The starting design was a 71-residue minibinder that lay against the β-sheet of a P-II family nitrogen regulator from Enterococcus. All structures and binding outcomes described here were computed, not measured.

Target: MSYEAIFIIVNKEKLDAVLEAAEKAGSTGGTIIHGRGVGSAVKSKLFDLPIEPEKEIILILSEEEKTAAIVEAVDQEMNAEKDFSGVVFVMPVNETRGLFTK

Starting design: GKVANATAPLDLIPDDAEIDGEAYFYPTDDPNVEEFEITLTDSDGTTYLLKFKLTWDDDGNLTVDAESEEI

In silico complex, binder last:
Amino acid sequence: MSYEAIFIIVNKEKLDAVLEAAEKAGSTGGTIIHGRGVGSAVKSKLFDLPIEPEKEIILILSEEEKTAAIVEAVDQEMNAEKDFSGVVFVMPVNETRGLFTK
Amino acid sequence: GKVANATAPLDLIPDDAEIDGEAYFYPTDDPNVEEFEITLTDSDGTTYLLKFKLTWDDDGNLTVDAESEEI
């Protein structure tokens, strides 16, 4: 059984919608990580805006066969509105610590 | 939104129902490069540091470099 880590970085206002999209696509849960930007006048390419102090990161450990559906659903949600912003990326994982496998 | 692929796998990540985490985003001198770190603590108190570097090329493609370690 192979797992991949799906990282989703969004502004706080998009968090609930993105979580719902991921769950509908087969995610069984995720960890919400609150992030804070170190303020700067320089625009961030992540959101085409100055670095915002409040960003949310969703970490989903996904079985390899579920990843594509979850990523597609999240991508569609992030693109649903004109002022959408966010990043989703997938990292293969060499080792997990804990017990989700059976 | 953007979908990116990793350049290399993460060596280690916790898989725990009670993970607590925080993250910091750092601007760099290069507007095409952004860095951030995630600190994760599992229910046993073991802490993991994940470091990310996001690089945008001239075509708008995103590359993610990441590493993880138990601390």

The binder's N-terminal segment made backbone hydrogen bonds along target G86 to R97, and its third strand paired with target H34 and R36. Between them, binder L10, F36, I38 and F52 covered a hydrophobic face formed by target F7, I33, I57, F89 and M91. Each design was compared with the parent, the best design up to that point.

A23F+P27V+E34D+Y48E was predicted to be severely damaging. In the parent, these residues met target H34 and R36, V38, S44 and L46, and R97, respectively. The mutant could not be placed reliably on the target, so no contact could be blamed.

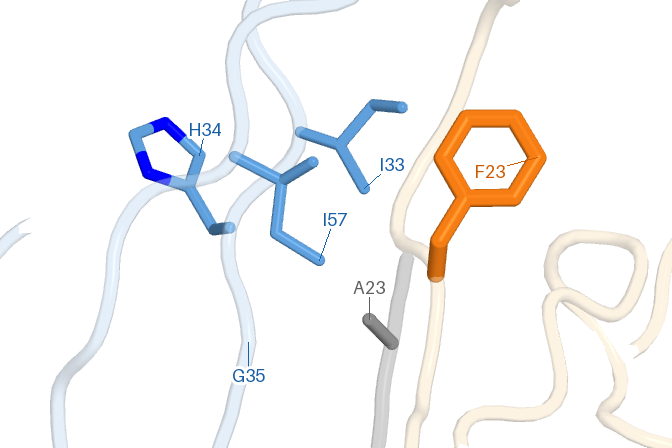
A23F overlaid on the parent's pose near target I33, H34, G35 and I57, with the old side chain gray, the new one orange and target residues blue. These views use one predicted model apiece and draw its polar contacts as dashes; the discussion ignores those that don't recur across predictions.

With A6F+I13D+D15K+A23W, the modelled interaction got weaker. Binder F6 and W23 found new contacts, but the pose shifted, and positions 13, 15 and 23 lost their backbone hydrogen bonds to the target. Aspartate was probably a poor substitute for I13 among the nonpolar target L59, L61 and V93.

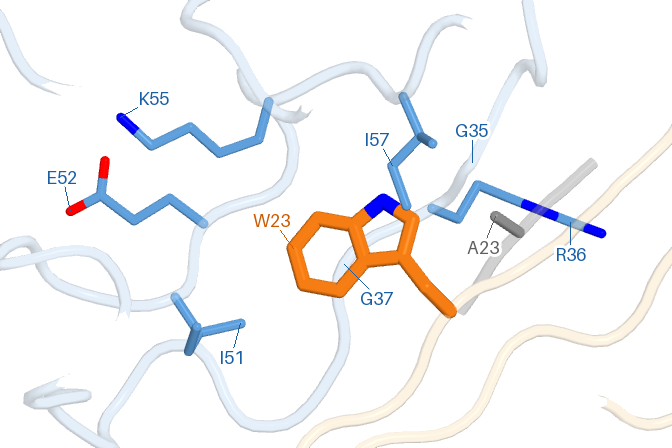
A23W beside target G35, G37, K55 and I57.

D15N+E22Q gave a predicted gain and became the parent. Loop residue N15 kept its backbone bond to target R97 and added bonds to L99 and F100, while position 22 remained peripheral. A neutral amide may have suited the target's hydrophobic tail better than a carboxylate.

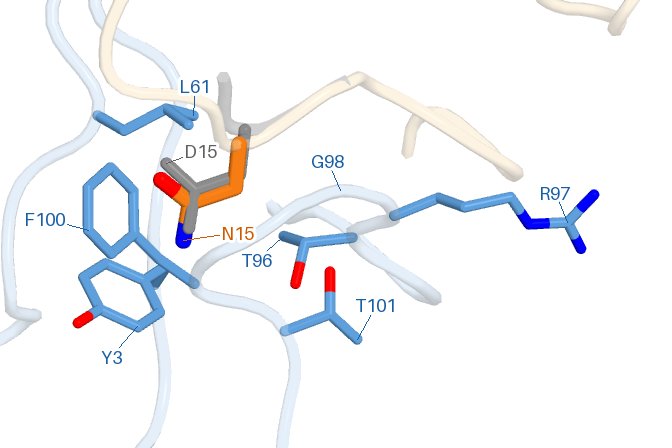
D15N near target L61, R97 and F100.

N5Y was more likely to bind, by the model, and was carried forward. The first-strand asparagine had only grazed target V90, whereas tyrosine rested against it, plausibly burying more nonpolar surface.

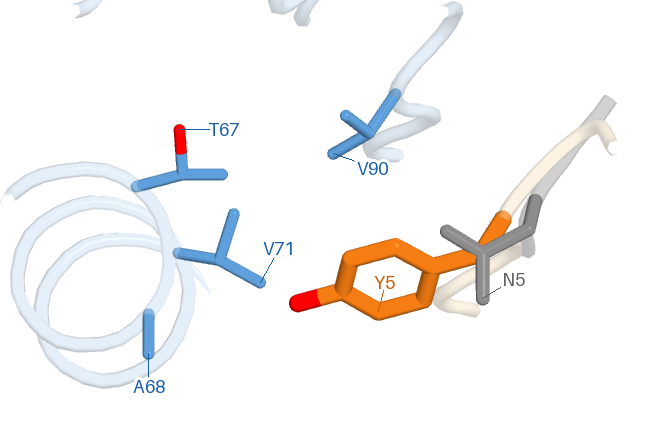
N5Y near target A68, V71 and V90.

F36H+F52W produced a predicted loss. In the binder's sheet, W52 reached target M91 as well as F7 and F89, but H36 gave up the phenylalanine's packing with target I9, I57 and F89. A polar ring probably suited that patch poorly, although the mutations were not separated.

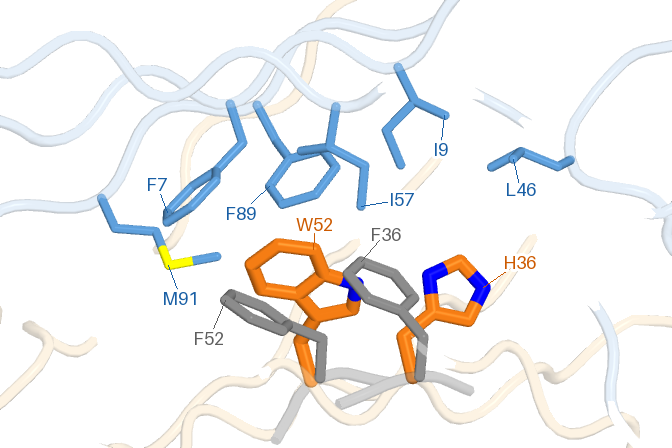
F36H and F52W facing target F7, I9, I57, F89 and M91.

L12V was predicted to be tolerated, without benefit, and the parent stayed. The shorter second-strand side chain lost target E95 but retained R97, suggesting that the E95 packing was dispensable.

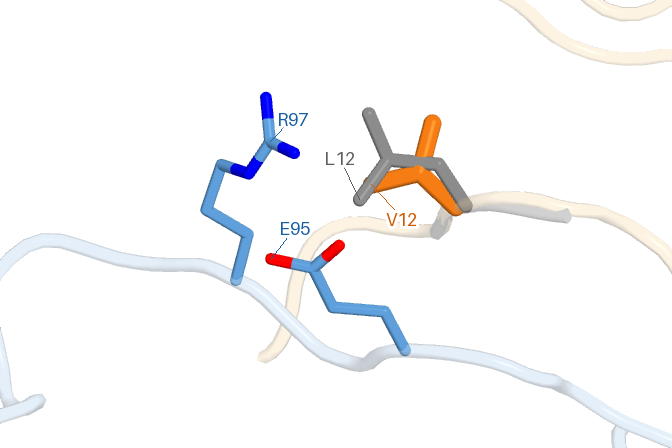
L12V beside target E95 and R97.

I38W was far less likely to bind, by the model. Tryptophan met the same target F7, I33 and I57 from the fourth strand, but binder Y24, F25 and T28 lost contacts. The ring may have been too bulky for the middle of the interface.

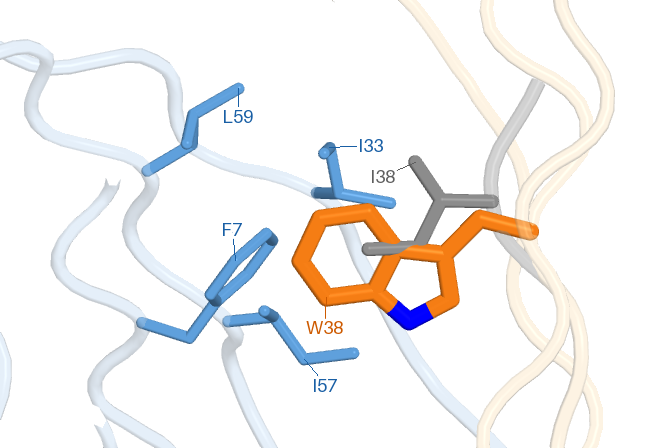
I38W against target F7, I33, I57 and L59.

The modelled interaction weakened with L12I+P31L+E34D+F52Y. Binder I12 and Y52 preserved their predecessors' contacts. However, L31 lost the loop proline's packing with target V42 and its backbone bond to K45, and the shorter D34 no longer reached target L46. A looser hold on this target loop may have contributed.

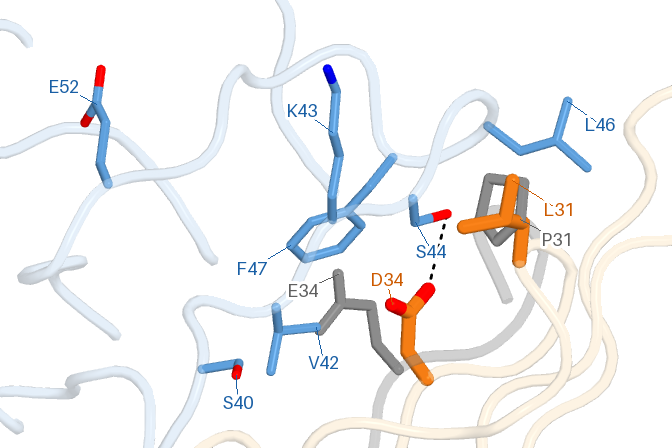
P31L and E34D near target V42, K43, S44 and L46.

L12D caused a large predicted loss. Aspartate made no lasting contact where leucine had touched target E95 and R97, and neighbouring binder D11 and I13 lost their backbone bonds to E95. Repulsion from that glutamate and aspartate's poor strand propensity were both plausible causes.

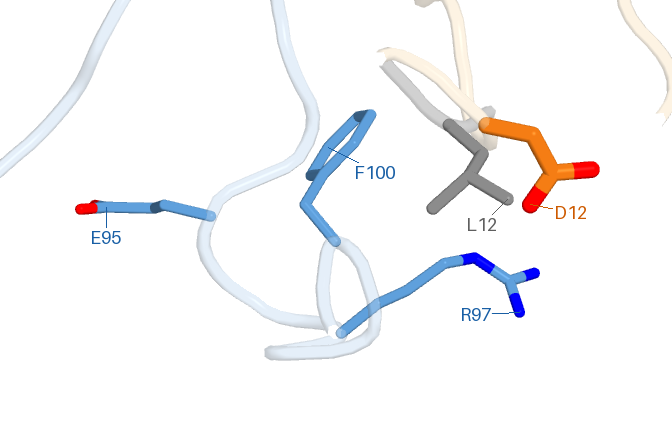
L12D near target E95, R97 and F100.

L12F left the modelled interaction about as strong and was not adopted. Phenylalanine lay against target E95 and R97 as leucine had, suggesting room for nonpolar side chains of various sizes.

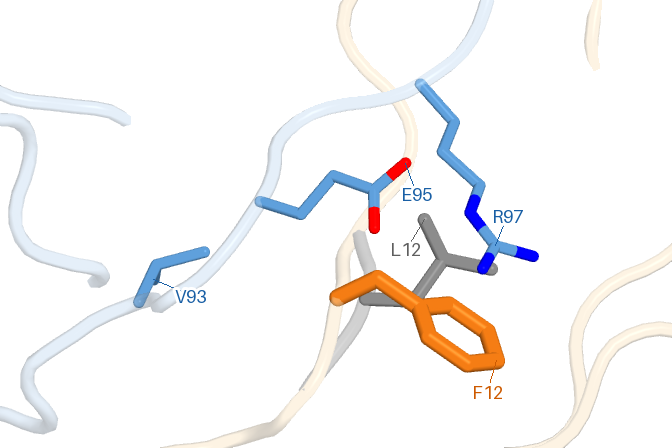
L12F near target V93, E95 and R97.

L12V+Q22E brought no clear predicted change, so the parent remained. Binder V12 again kept only target R97, and the restored third-strand E22 formed a salt bridge with target R36, without evident benefit. This suggested that D15N had supplied the earlier gain from D15N+E22Q.

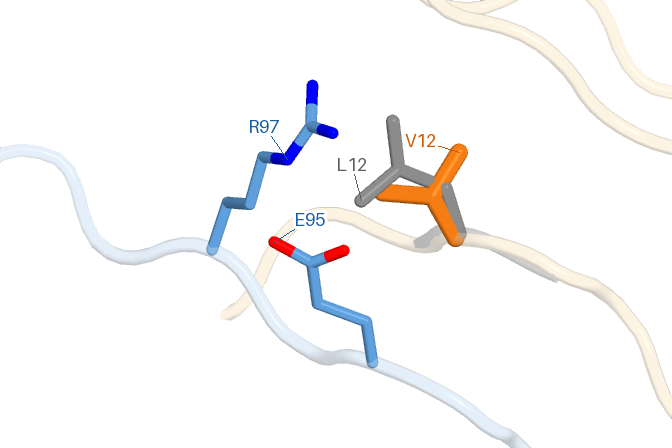
L12V next to target E95 and R97.

K2S+L12V+Q22E+A66G was predicted to be advantageous and became the parent. Binder S2 kept the backbone bonds to target G86 and V88, G66 largely lost alanine's contact with target M91, and binder Y5 now reached target V71. The preceding design pointed to K2S, A66G or both, but the contacts offered no clear explanation.

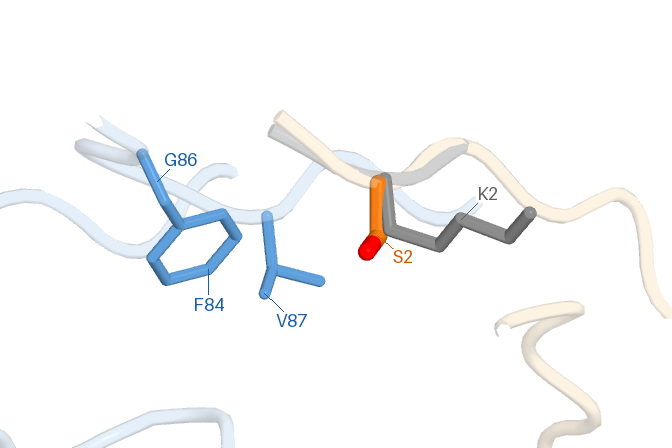
K2S near target F84, G86 and V87.

I19L+D20T was predicted to be neutral and was not kept. Leucine preserved the loop's contact with target T31, and threonine merely brushed that residue from a position that had made no steady contact.

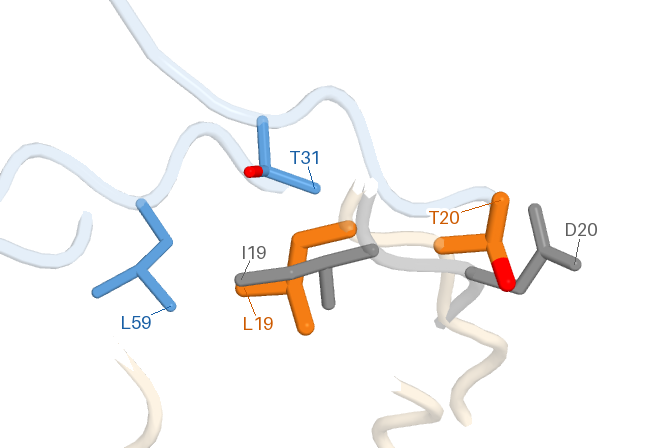
I19L and D20T near target T31 and L59.

I13L+P14A+V33T+E34D was less likely to bind, by the model. Binder L13 kept its backbone bonds but lost target L61, while D34 lost target F47 and gained a bond to the L46 backbone. Positions 14 and 33 stayed marginal, so poorer packing at 13 or 34 was a possible cause.

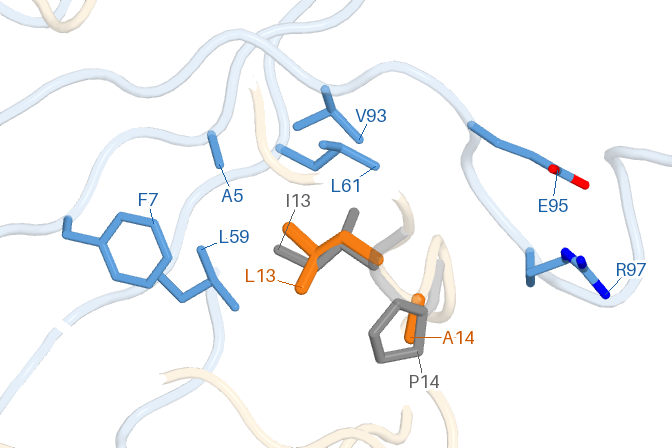
I13L and P14A near target L59, L61, V93 and R97.

For I19A+G21W, the modelled interaction got much weaker. Alanine lost target T31, while the third-strand tryptophan settled against target T31, I33 and L59, where glycine had made little contact. Binder N15 and A17 lost contacts with target F100, suggesting that the added bulk displaced the adjacent loop.

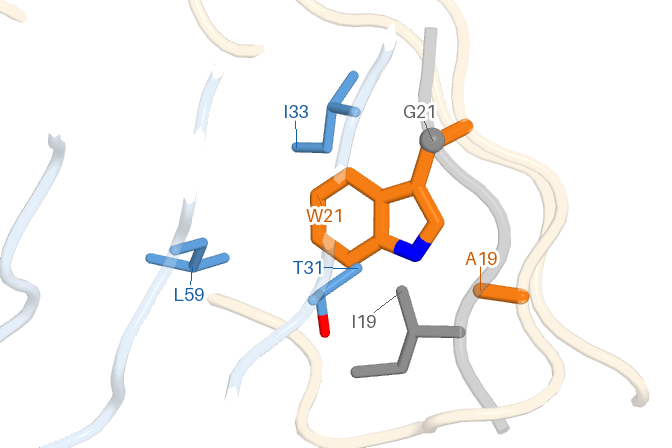
I19A and G21W near target T31, I33 and L59.

L10R was predicted to be highly damaging. Arginine kept target M91 but lost F7 and the backbone bond to P92, and binder P9 lost its packing too. The mutation probably forced a charge into a hydrophobic site that anchored this loop.

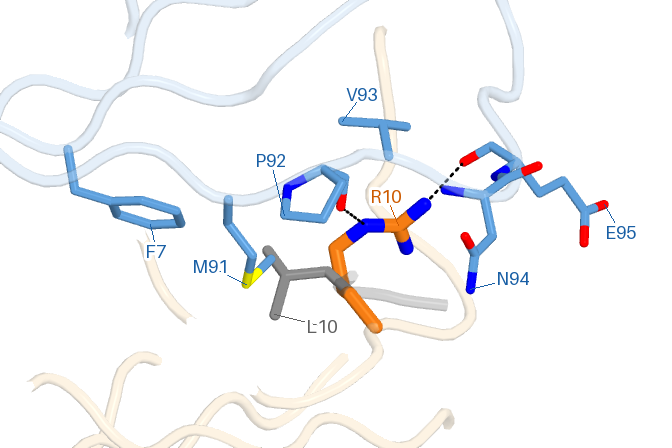
L10R near target F7, M91, P92 and N94.

P9K+A23V+Y24F+L50E resulted in a large predicted loss. Binder K9 kept proline's contacts, but V23 lost the backbone bond to target H34, F24 lost target G37, and E50 lost target F7. Crowding at the paired strand and a charge facing the hydrophobic sheet were both possible causes.

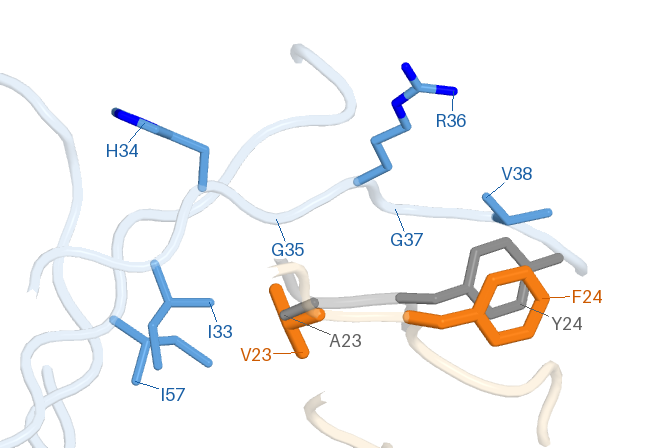
A23V and Y24F near target I33, H34, G35, R36 and G37.

I19L was predicted to be tolerated but did not replace the parent. Leucine maintained the contact with target T31. Binder N15 lost its backbone bonds to target L99 and F100 at no evident cost, so those bonds were probably not essential.

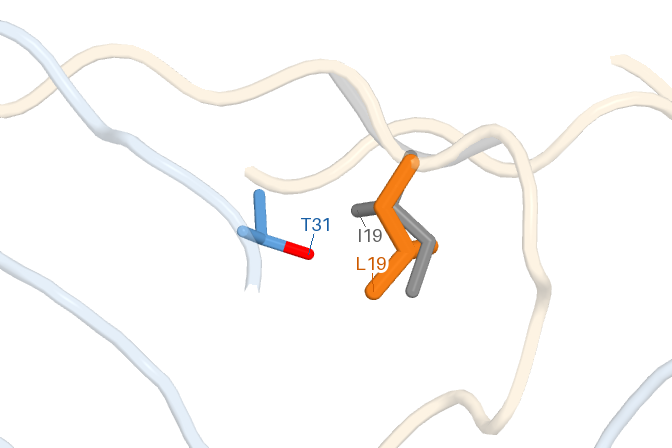
I19L beside target T31.

The best design overall carried K2S+N5Y+L12V+D15N+A66G, with E22 restored. It was far more likely to bind than the starting design, by the model, and its interface was predicted with confidence.

Final design: GSVAYATAPLDVIPNDAEIDGEAYFYPTDDPNVEEFEITLTDSDGTTYLLKFKLTWDDDGNLTVDGESEEI

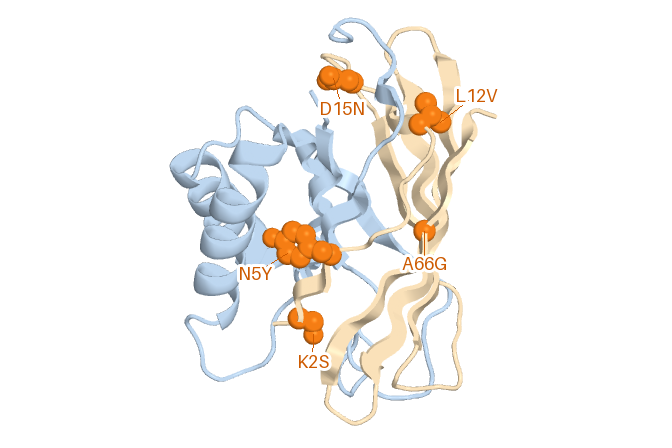
The final complex, with the target pale blue, the binder pale orange and side chains that differ from the start shown as orange spheres.

The predictions favored a binder that paired its backbone with target G86 to R97 and H34 to R36 and covered the sheet between them with well-fitted hydrophobic side chains. Single mutations supported leucine over arginine at binder position 10, isoleucine over tryptophan at 38, and tyrosine over asparagine at 5, against target V90. Position 12 accepted leucine, valine or phenylalanine but not aspartate, and position 19 accepted isoleucine or leucine.

Combined mutations gave less certain support to asparagine at binder position 15, serine at 2 or glycine at 66, small residues at 21 and 23, and the original I13, P31, E34, F36, L50 and F52. Overall, the predictions disfavored charged or polar groups against the target's hydrophobic face and extra bulk at the centre of the interface, even when that bulk added contacts.